Biochemist: Which surface of the target does this minibinder cover? The target is a stress-response A/B barrel domain-containing protein from a flowering plant.

Target: MAAEAGSGGVVKHILLARFNEDVAPERLDQLIRGYAGLVDLVPSMKAFHWGTDVSIENMHQGFTHVFESTFESTEGVKEYIEHPAHVEFAKEILPAMEKILIIDYKPTTVNNS

Starting binder, 89 residues: QKRLSLSELARAVFDVLDEDFPGESQAFAAFLVRFFISANRNGIGTADEILKHFDKFVEERKSELSEEELEALKKFKKKLKKKLKKLAQ

Backbone model:
Amino acid sequence: MAAEAGSGGVVKHILLARFNEDVAPERLDQLIRGYAGLVDLVPSMKAFHWGTDVSIENMHQGFTHVFESTFESTEGVKEYIEHPAHVEFAKEILPAMEKILIIDYKPTTVNNS
Amino acid sequence: QKRLSLSELARAVFDVLDEDFPGESQAFAAFLVRFFISANRNGIGTADEILKHFDKFVEERKSELSEEELEALKKFKKKLKKKLKKLAQ
Repeated sequence: MAAEAGSGGVVKHILLARFNEDVAPERLDQLIRGYAGLVDLVPSMKAFHWGTDVSIENMHQGFTHVFESTFESTEGVKEYIEHPAHVEFAKEILPAMEKILIIDYKPTTVNNS
Repeated sequence: QKRLSLSELARAVFDVLDEDFPGESQAFAAFLVRFFISANRNGIGTADEILKHFDKFVEERKSELSEEELEALKKFKKKLKKKLKKLAQ
């Protein structure tokens, strides 16, 4: 089905976070490495990138970290959320977060010639 | 009543799961993660508001749950209530 191959559409799972002040740098490194490691454990998770805020406008609303995960479909995101590796990881990382915002979106290309 | 933070709710939910429900199925744990996400979207509020949301979340998904799971969730709610009330003081 050619239409499904072209229209299934990559989904970007964007997680913005601020971590609790009591999370040590070493613990934060462990958590981020664990997050990245889900790529190897969860078949539907195709890519992972992260970074910290470098904005000069300071409109970050208290979020300090950005985590981007890539899936091939919304079904892939559902499989990730329910996957045992994600569930075990969620038990570790969610208590460390003071603030979180999640957006799942499908990238759209705008052609302005 | 004090409004609870994201980290306070997460600690309460997962502490109860690990302390009082060791060896529960992966499906039970996944259901609680889904609840946590739902509570976060709804705006984490007071302990009473969180507990009301828990009841609603379970009721809306009752058809997915066995009698054993429903009973376990009732016991879970009682433990969660104690944790949340303590944090809200």

Structural biologist: Two binder helices cover a helical stretch of the target around K91, L94 and P95, and the loop and strand from M97 to I100. Every structure here, and every gain, loss or tie, is computed rather than measured.

Biochemist: Let's compare each variant with the working design, the best binder so far. What would you expect L to F at position 17 to do to binding?

Structural biologist: Probably nothing, by the prediction. Both side chains on helix 1 only graze target K91, so the ring seems to add little. L17 stays.

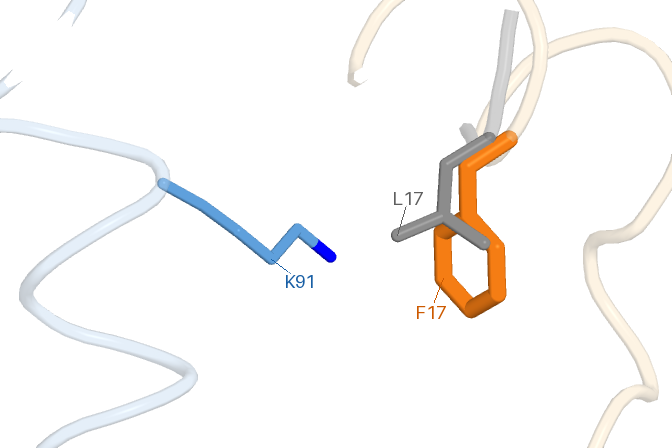
L to F at position 17 beside target K91, with the old side chain gray, the new one orange and target residues blue. Only one of the repeated predictions is pictured each time, with dashes for its possible hydrogen bonds; a bond that most other predictions lack is treated as absent in the text.

Biochemist: Is A to L at position 10 an upgrade or a downgrade?

Structural biologist: A predicted downgrade. This helix 1 alanine rests against target L94 and P95, and with leucine the binder cannot be placed reliably. The space may be too tight.

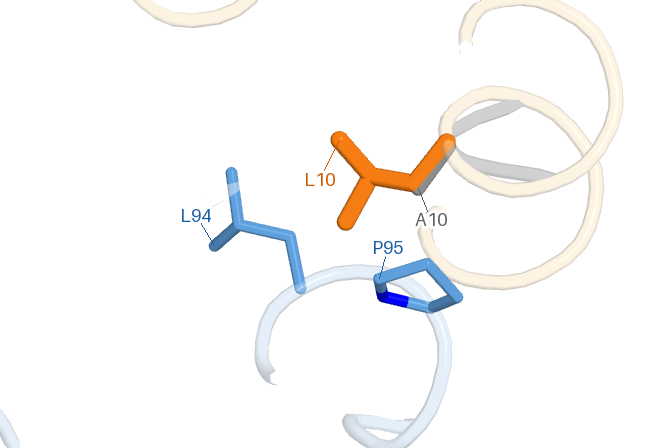
A to L at position 10, laid onto the earlier pose, with target L94 and P95.

Biochemist: Do L to F at position 6, R to Q at 11 and F to W at 14 give the target a stronger partner?

Structural biologist: No, a weaker one is predicted. On helix 1, L6 originally meets target residues 97 to 100, R11 meets P95, and F14 meets K91 and L94. The variant's placement is uncertain, so I can't single out a mutation.

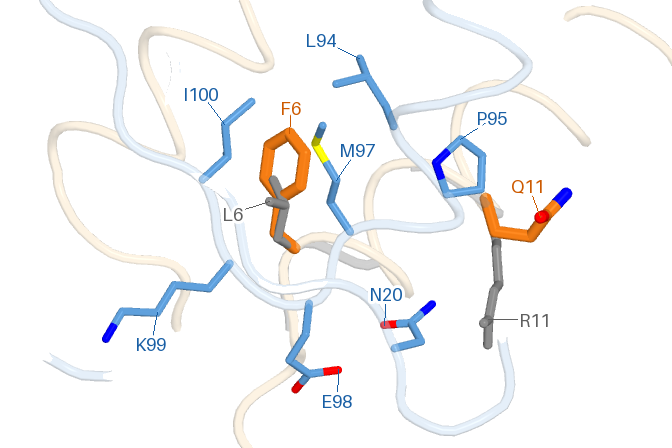
L to F at position 6 and R to Q at 11, near target P95 and M97 to I100.

Biochemist: Should A to Y at position 10, R to S at 11 and L to D at 17 leave binding intact, or change it?

Structural biologist: Change it, much for the worse in the prediction. No dependable arrangement emerges. Tyrosine might crowd target L94 and P95, as suspected for leucine, but the other mutations could contribute.

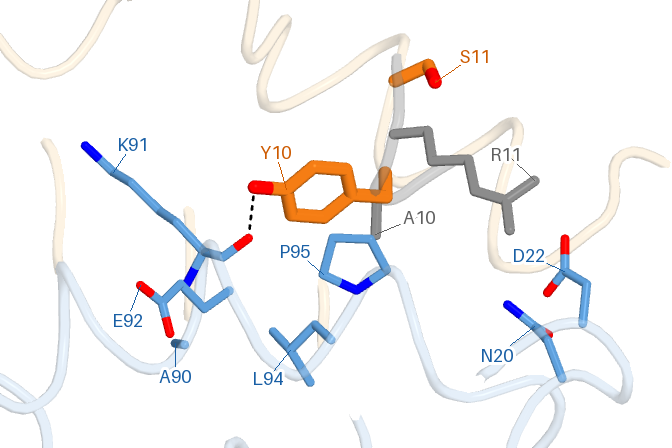
A to Y at position 10 and R to S at 11, near target K91, L94 and P95.

Biochemist: Tell me if F to W at position 14 alone compromises binding.

Structural biologist: No, predicted binding is about the same, and F14 stays. Tryptophan keeps target K91 and trades L94 for P95, while binder L6 loses target M97 and E98. So this mutation alone seems not to explain the earlier triple's decline.

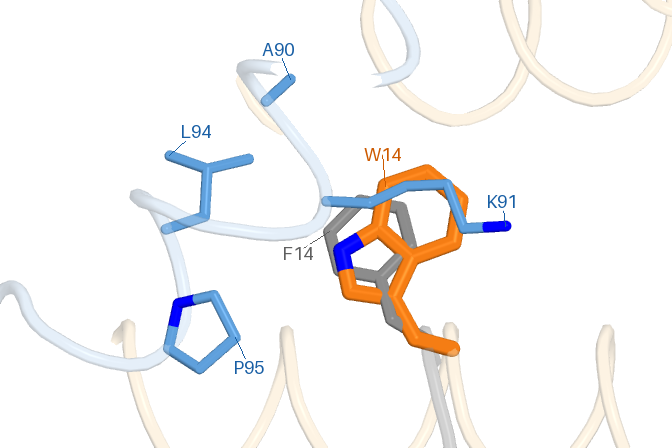
F to W at position 14, with target A90, K91, L94 and P95.

Biochemist: What would you expect from R to A at position 41?

Structural biologist: Stronger predicted binding, so it enters the working design. Neither residue at this helix 2 position touches the target steadily, and the contacts don't explain the gain.

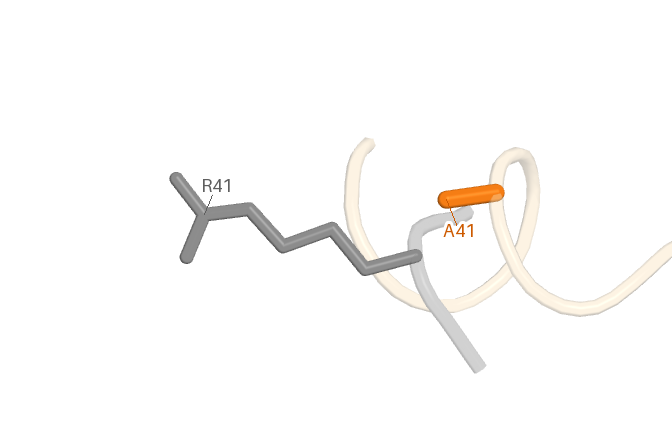
R to A at position 41, with no target residue close enough to draw.

Biochemist: Is D to N at position 18 a step up or down?

Structural biologist: Down, as computed. The helix 1 aspartate forms a salt bridge with target K91, which neutral asparagine only brushes. Binder L6 and A30 also lose their contacts with target E98 and E82, respectively.

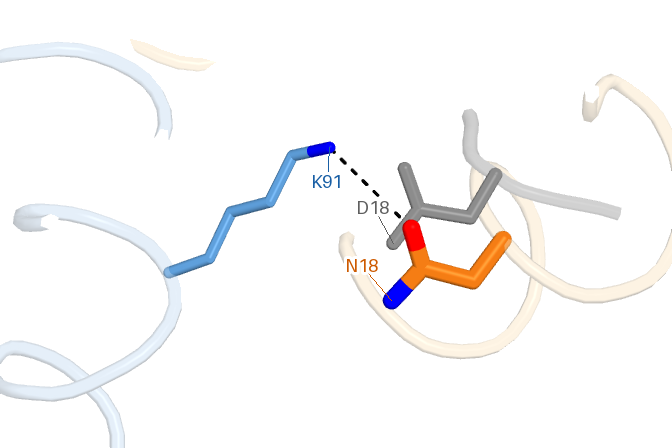
D to N at position 18, with target K91.

Biochemist: Does D to M at position 18 make a stronger partner?

Structural biologist: No, a weaker one in the model. Methionine makes no lasting contact, and binder A30 and R34 come away from target E82 and I81. Both replacements remove the salt bridge, suggesting that the negative charge matters.

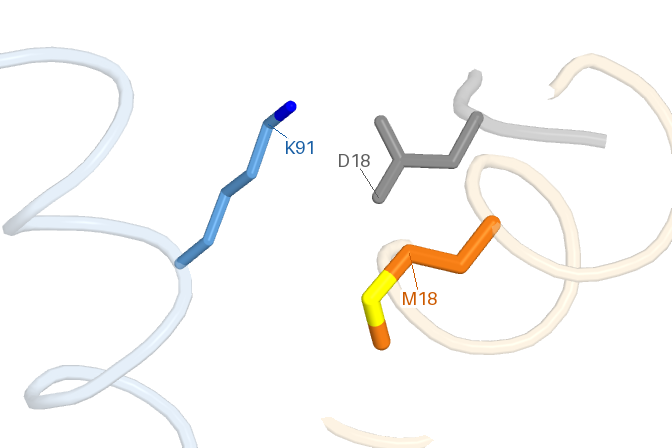
D to M at position 18, with target K91.

Biochemist: Should I expect N to I at position 40 to change binding?

Structural biologist: Yes, for the better by the prediction, and it is carried forward. On helix 2, asparagine hydrogen-bonds to the backbone of target I100. Isoleucine gives that up but lies against L94, K99 and I100. Target L94 also gains binder I37 while losing binder F14. Broader nonpolar packing plausibly outweighs the lost bond.

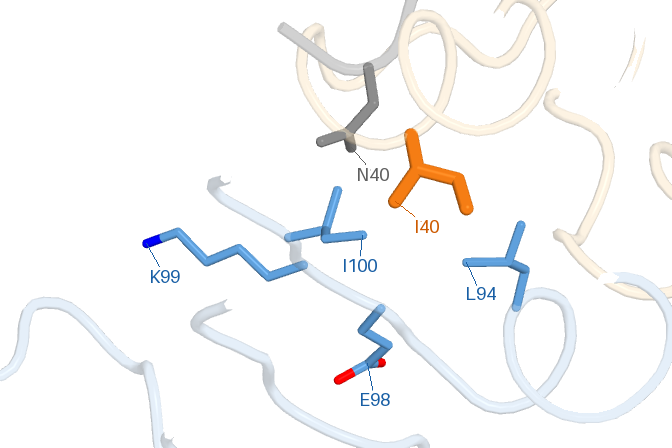
N to I at position 40, with target L94, E98, K99 and I100.

Biochemist: Does F to V at position 14 compromise binding?

Structural biologist: Yes, predicted binding suffers badly. Valine still reaches target K91, but probably covers less of its hydrocarbon stem than a ring does. Binder I37 loses target L94, and added contacts from binder L6 and A10 apparently don't compensate.

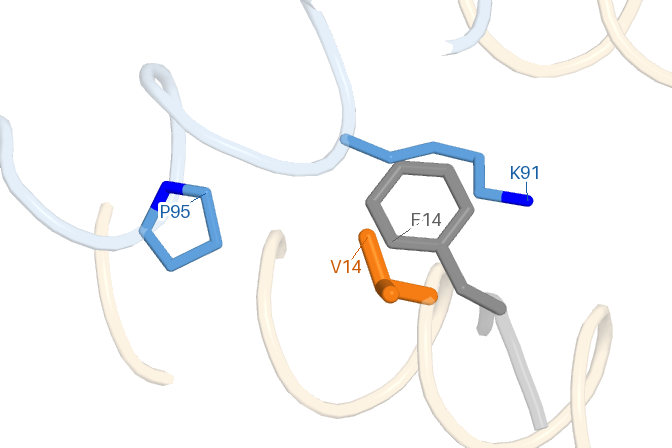
F to V at position 14, with target K91 and P95.

Biochemist: What should A to R at position 10, A to L at 30 and A to S at 41 do?

Structural biologist: Weaken binding greatly, the model says. These alanines sit against target P95, against E82 and just beside I100, respectively, and the variant has no trustworthy placement. Bulk at position 10 is again a suspect, though not isolated here.

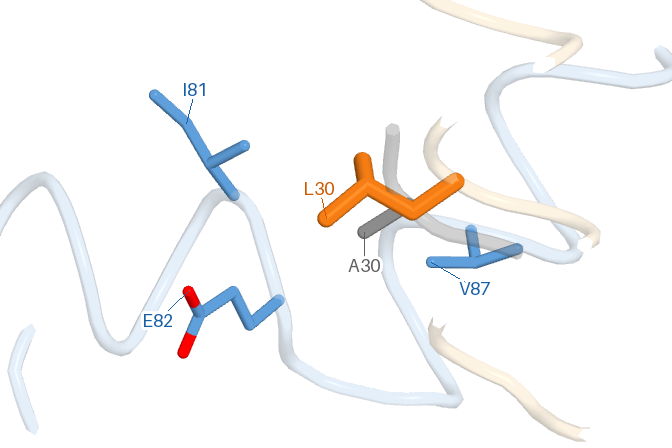
A to L at position 30, with target I81, E82 and V87.

Biochemist: Is A to V at position 29 an upgrade or a downgrade?

Structural biologist: A large predicted downgrade. This helix 2 alanine skims target V87, whereas valine presses against it. The contacts alone don't explain the drop, though valine's branched side chain generally suits helices less well.

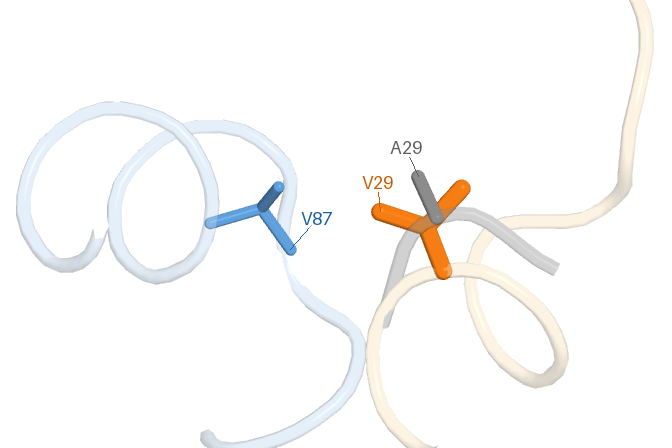
A to V at position 29, with target V87.

Biochemist: Does V to F at position 33 give the target a stronger partner?

Structural biologist: No, a far weaker one is predicted. On helix 2, valine fits against target V87 and A90. Phenylalanine also reaches I81, H86 and L94, but the binder shifts. Its L6 gains contacts, while its R34, I37 and I40 lose target I81, L94 and I100, respectively. The ring may wedge the helix away.

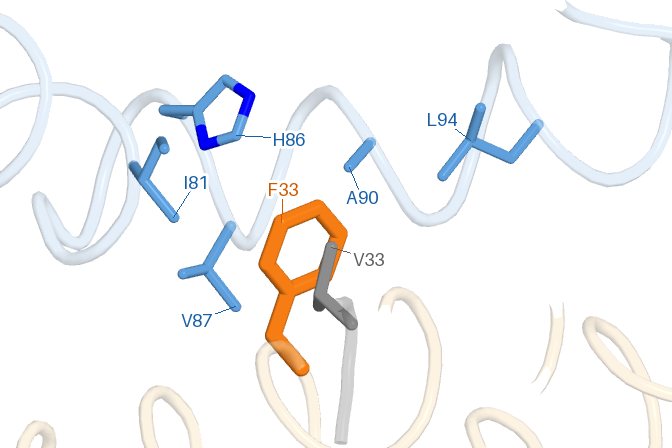
V to F at position 33, with target I81, H86, V87, A90 and L94.

Biochemist: Should L to N at position 6, S to A at 7 and A to S at 27 leave binding intact, or change it?

Structural biologist: Change it, much for the better as computed, and all three join the working design. Where leucine leans on target E98, asparagine hydrogen-bonds to the backbone of M97 and E98. Position 7 still grazes target P95, position 27 still lacks a steady contact, and binder Q26 gains a hydrogen bond to the backbone of target E82. Pairing with exposed backbone may help, but no mutation can take sole credit.

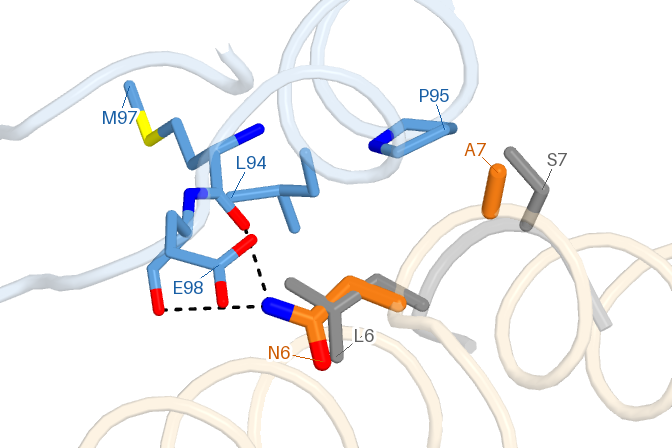
L to N at position 6 and S to A at 7, with target L94, P95, M97 and E98.

Biochemist: Tell me if A to M at position 7, I to F at 40 and A to V at 41 compromise binding.

Structural biologist: Yes, predicted binding falls. Phenylalanine keeps target K99 and I100 but exchanges L94 for M97 and E98, while M7 and V41 only brush the target. Binder Q26 loses its hydrogen bond, and binder V33 loses target V87. Any of these changes could contribute.

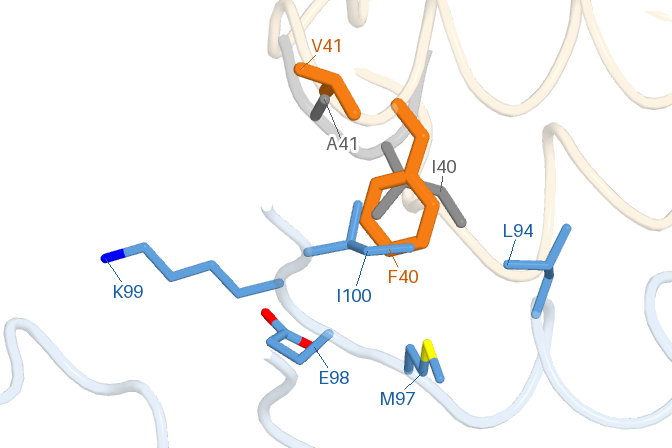
I to F at position 40 and A to V at 41, with target L94 and M97 to I100.

Biochemist: What would you expect from F to G at position 14, R to S at 34 and I to Q at 40?

Structural biologist: Much weaker predicted binding. Glycine lets go of target K91, and serine scarcely reaches target I81, where arginine rests. Glutamine keeps target I100 but swaps its other packing for hydrogen bonds to the backbone of L94 and M97. The same Q26 and V33 contacts disappear. The combined losses apparently outweigh the new bonds.

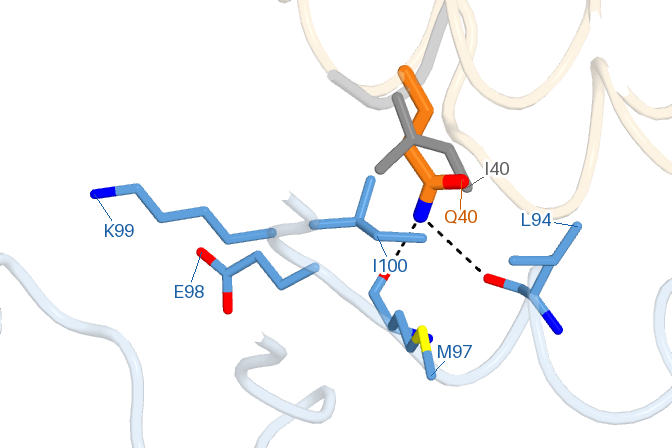
I to Q at position 40, with target L94 and M97 to I100.

Biochemist: Are A to P at position 10, A to L at 30 and F to Y at 36 a step up or down?

Structural biologist: A long step down in the prediction. The original residues meet target P95, E82 and L94, respectively, and the variant's arrangement is unreliable. Proline could disrupt helix 1, but its effect can't be separated from the others.

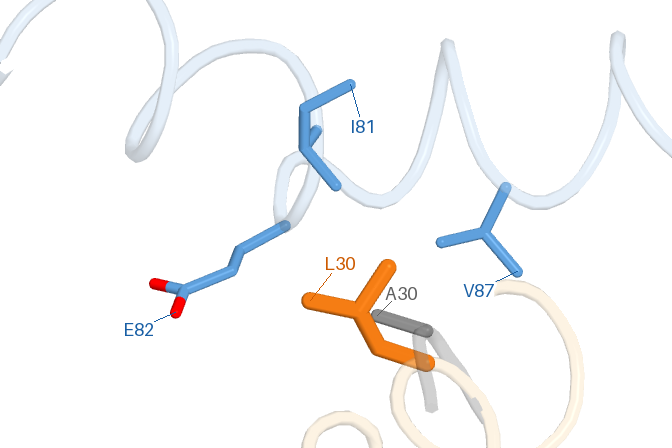
A to L at position 30, with target I81, E82 and V87.

Biochemist: Do G to D at position 23, Q to P at 26 and F to V at 36 make a stronger partner?

Structural biologist: Yes, a stronger one as modelled, and all three are kept. Loop position 23 has no steady contact either way. Proline stays against target P84 without glutamine's hydrogen bond, and valine retains target L94. Binder F14 regains L94, while binder I40 loses target K99. Proline may suit the start of helix 2, but the contacts don't identify the cause.

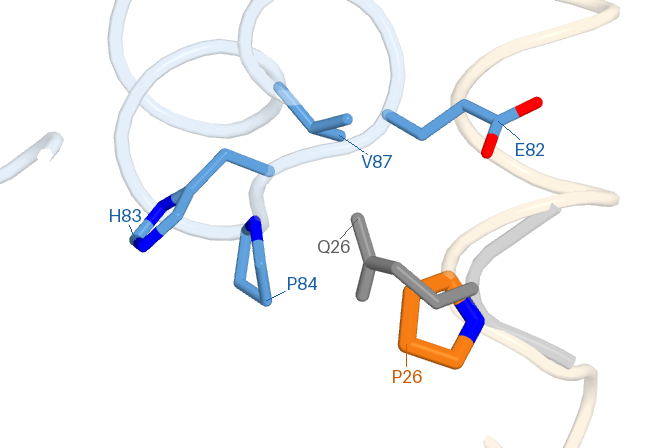
Q to P at position 26, with target E82, H83, P84 and V87.

Biochemist: Which design is best overall?

Structural biologist: That last variant, predicted to bind far better than the start. Its new residues are N6, A7, D23, P26, S27, V36, I40 and A41.

Final binder: QKRLSNAELARAVFDVLDEDFPDESPSFAAFLVRFVISAIANGIGTADEILKHFDKFVEERKSELSEEELEALKKFKKKLKKKLKKLAQ

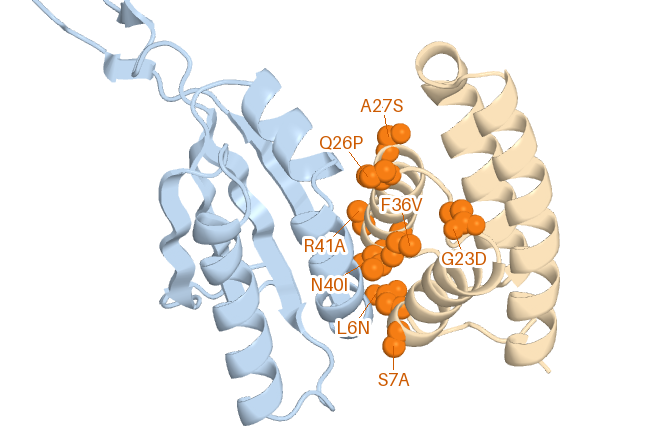
The final complex, with the target pale blue, the binder pale orange and side chains that differ from the start as orange spheres.

Biochemist: So what does this target want from a binder?

Structural biologist: On helix 1, the predictions favor a small residue at 10 against target P95, an aromatic ring at 14 over K91 and L94, and a negative charge at 18 to pair with K91. Asparagine at 6 suits the backbone of target M97 and E98, though that evidence comes from a combined variant.

On helix 2, they favor compact side chains at 29 and 33 near target V87, and isoleucine at 40 against target L94 and I100. Binder V36 and I37 complete the nonpolar cover over L94, while binder P26, A30 and R34 meet target P84, E82 and I81. They argue against adding bulk at 10, 29 or 33, shrinking 14, or neutralizing 18.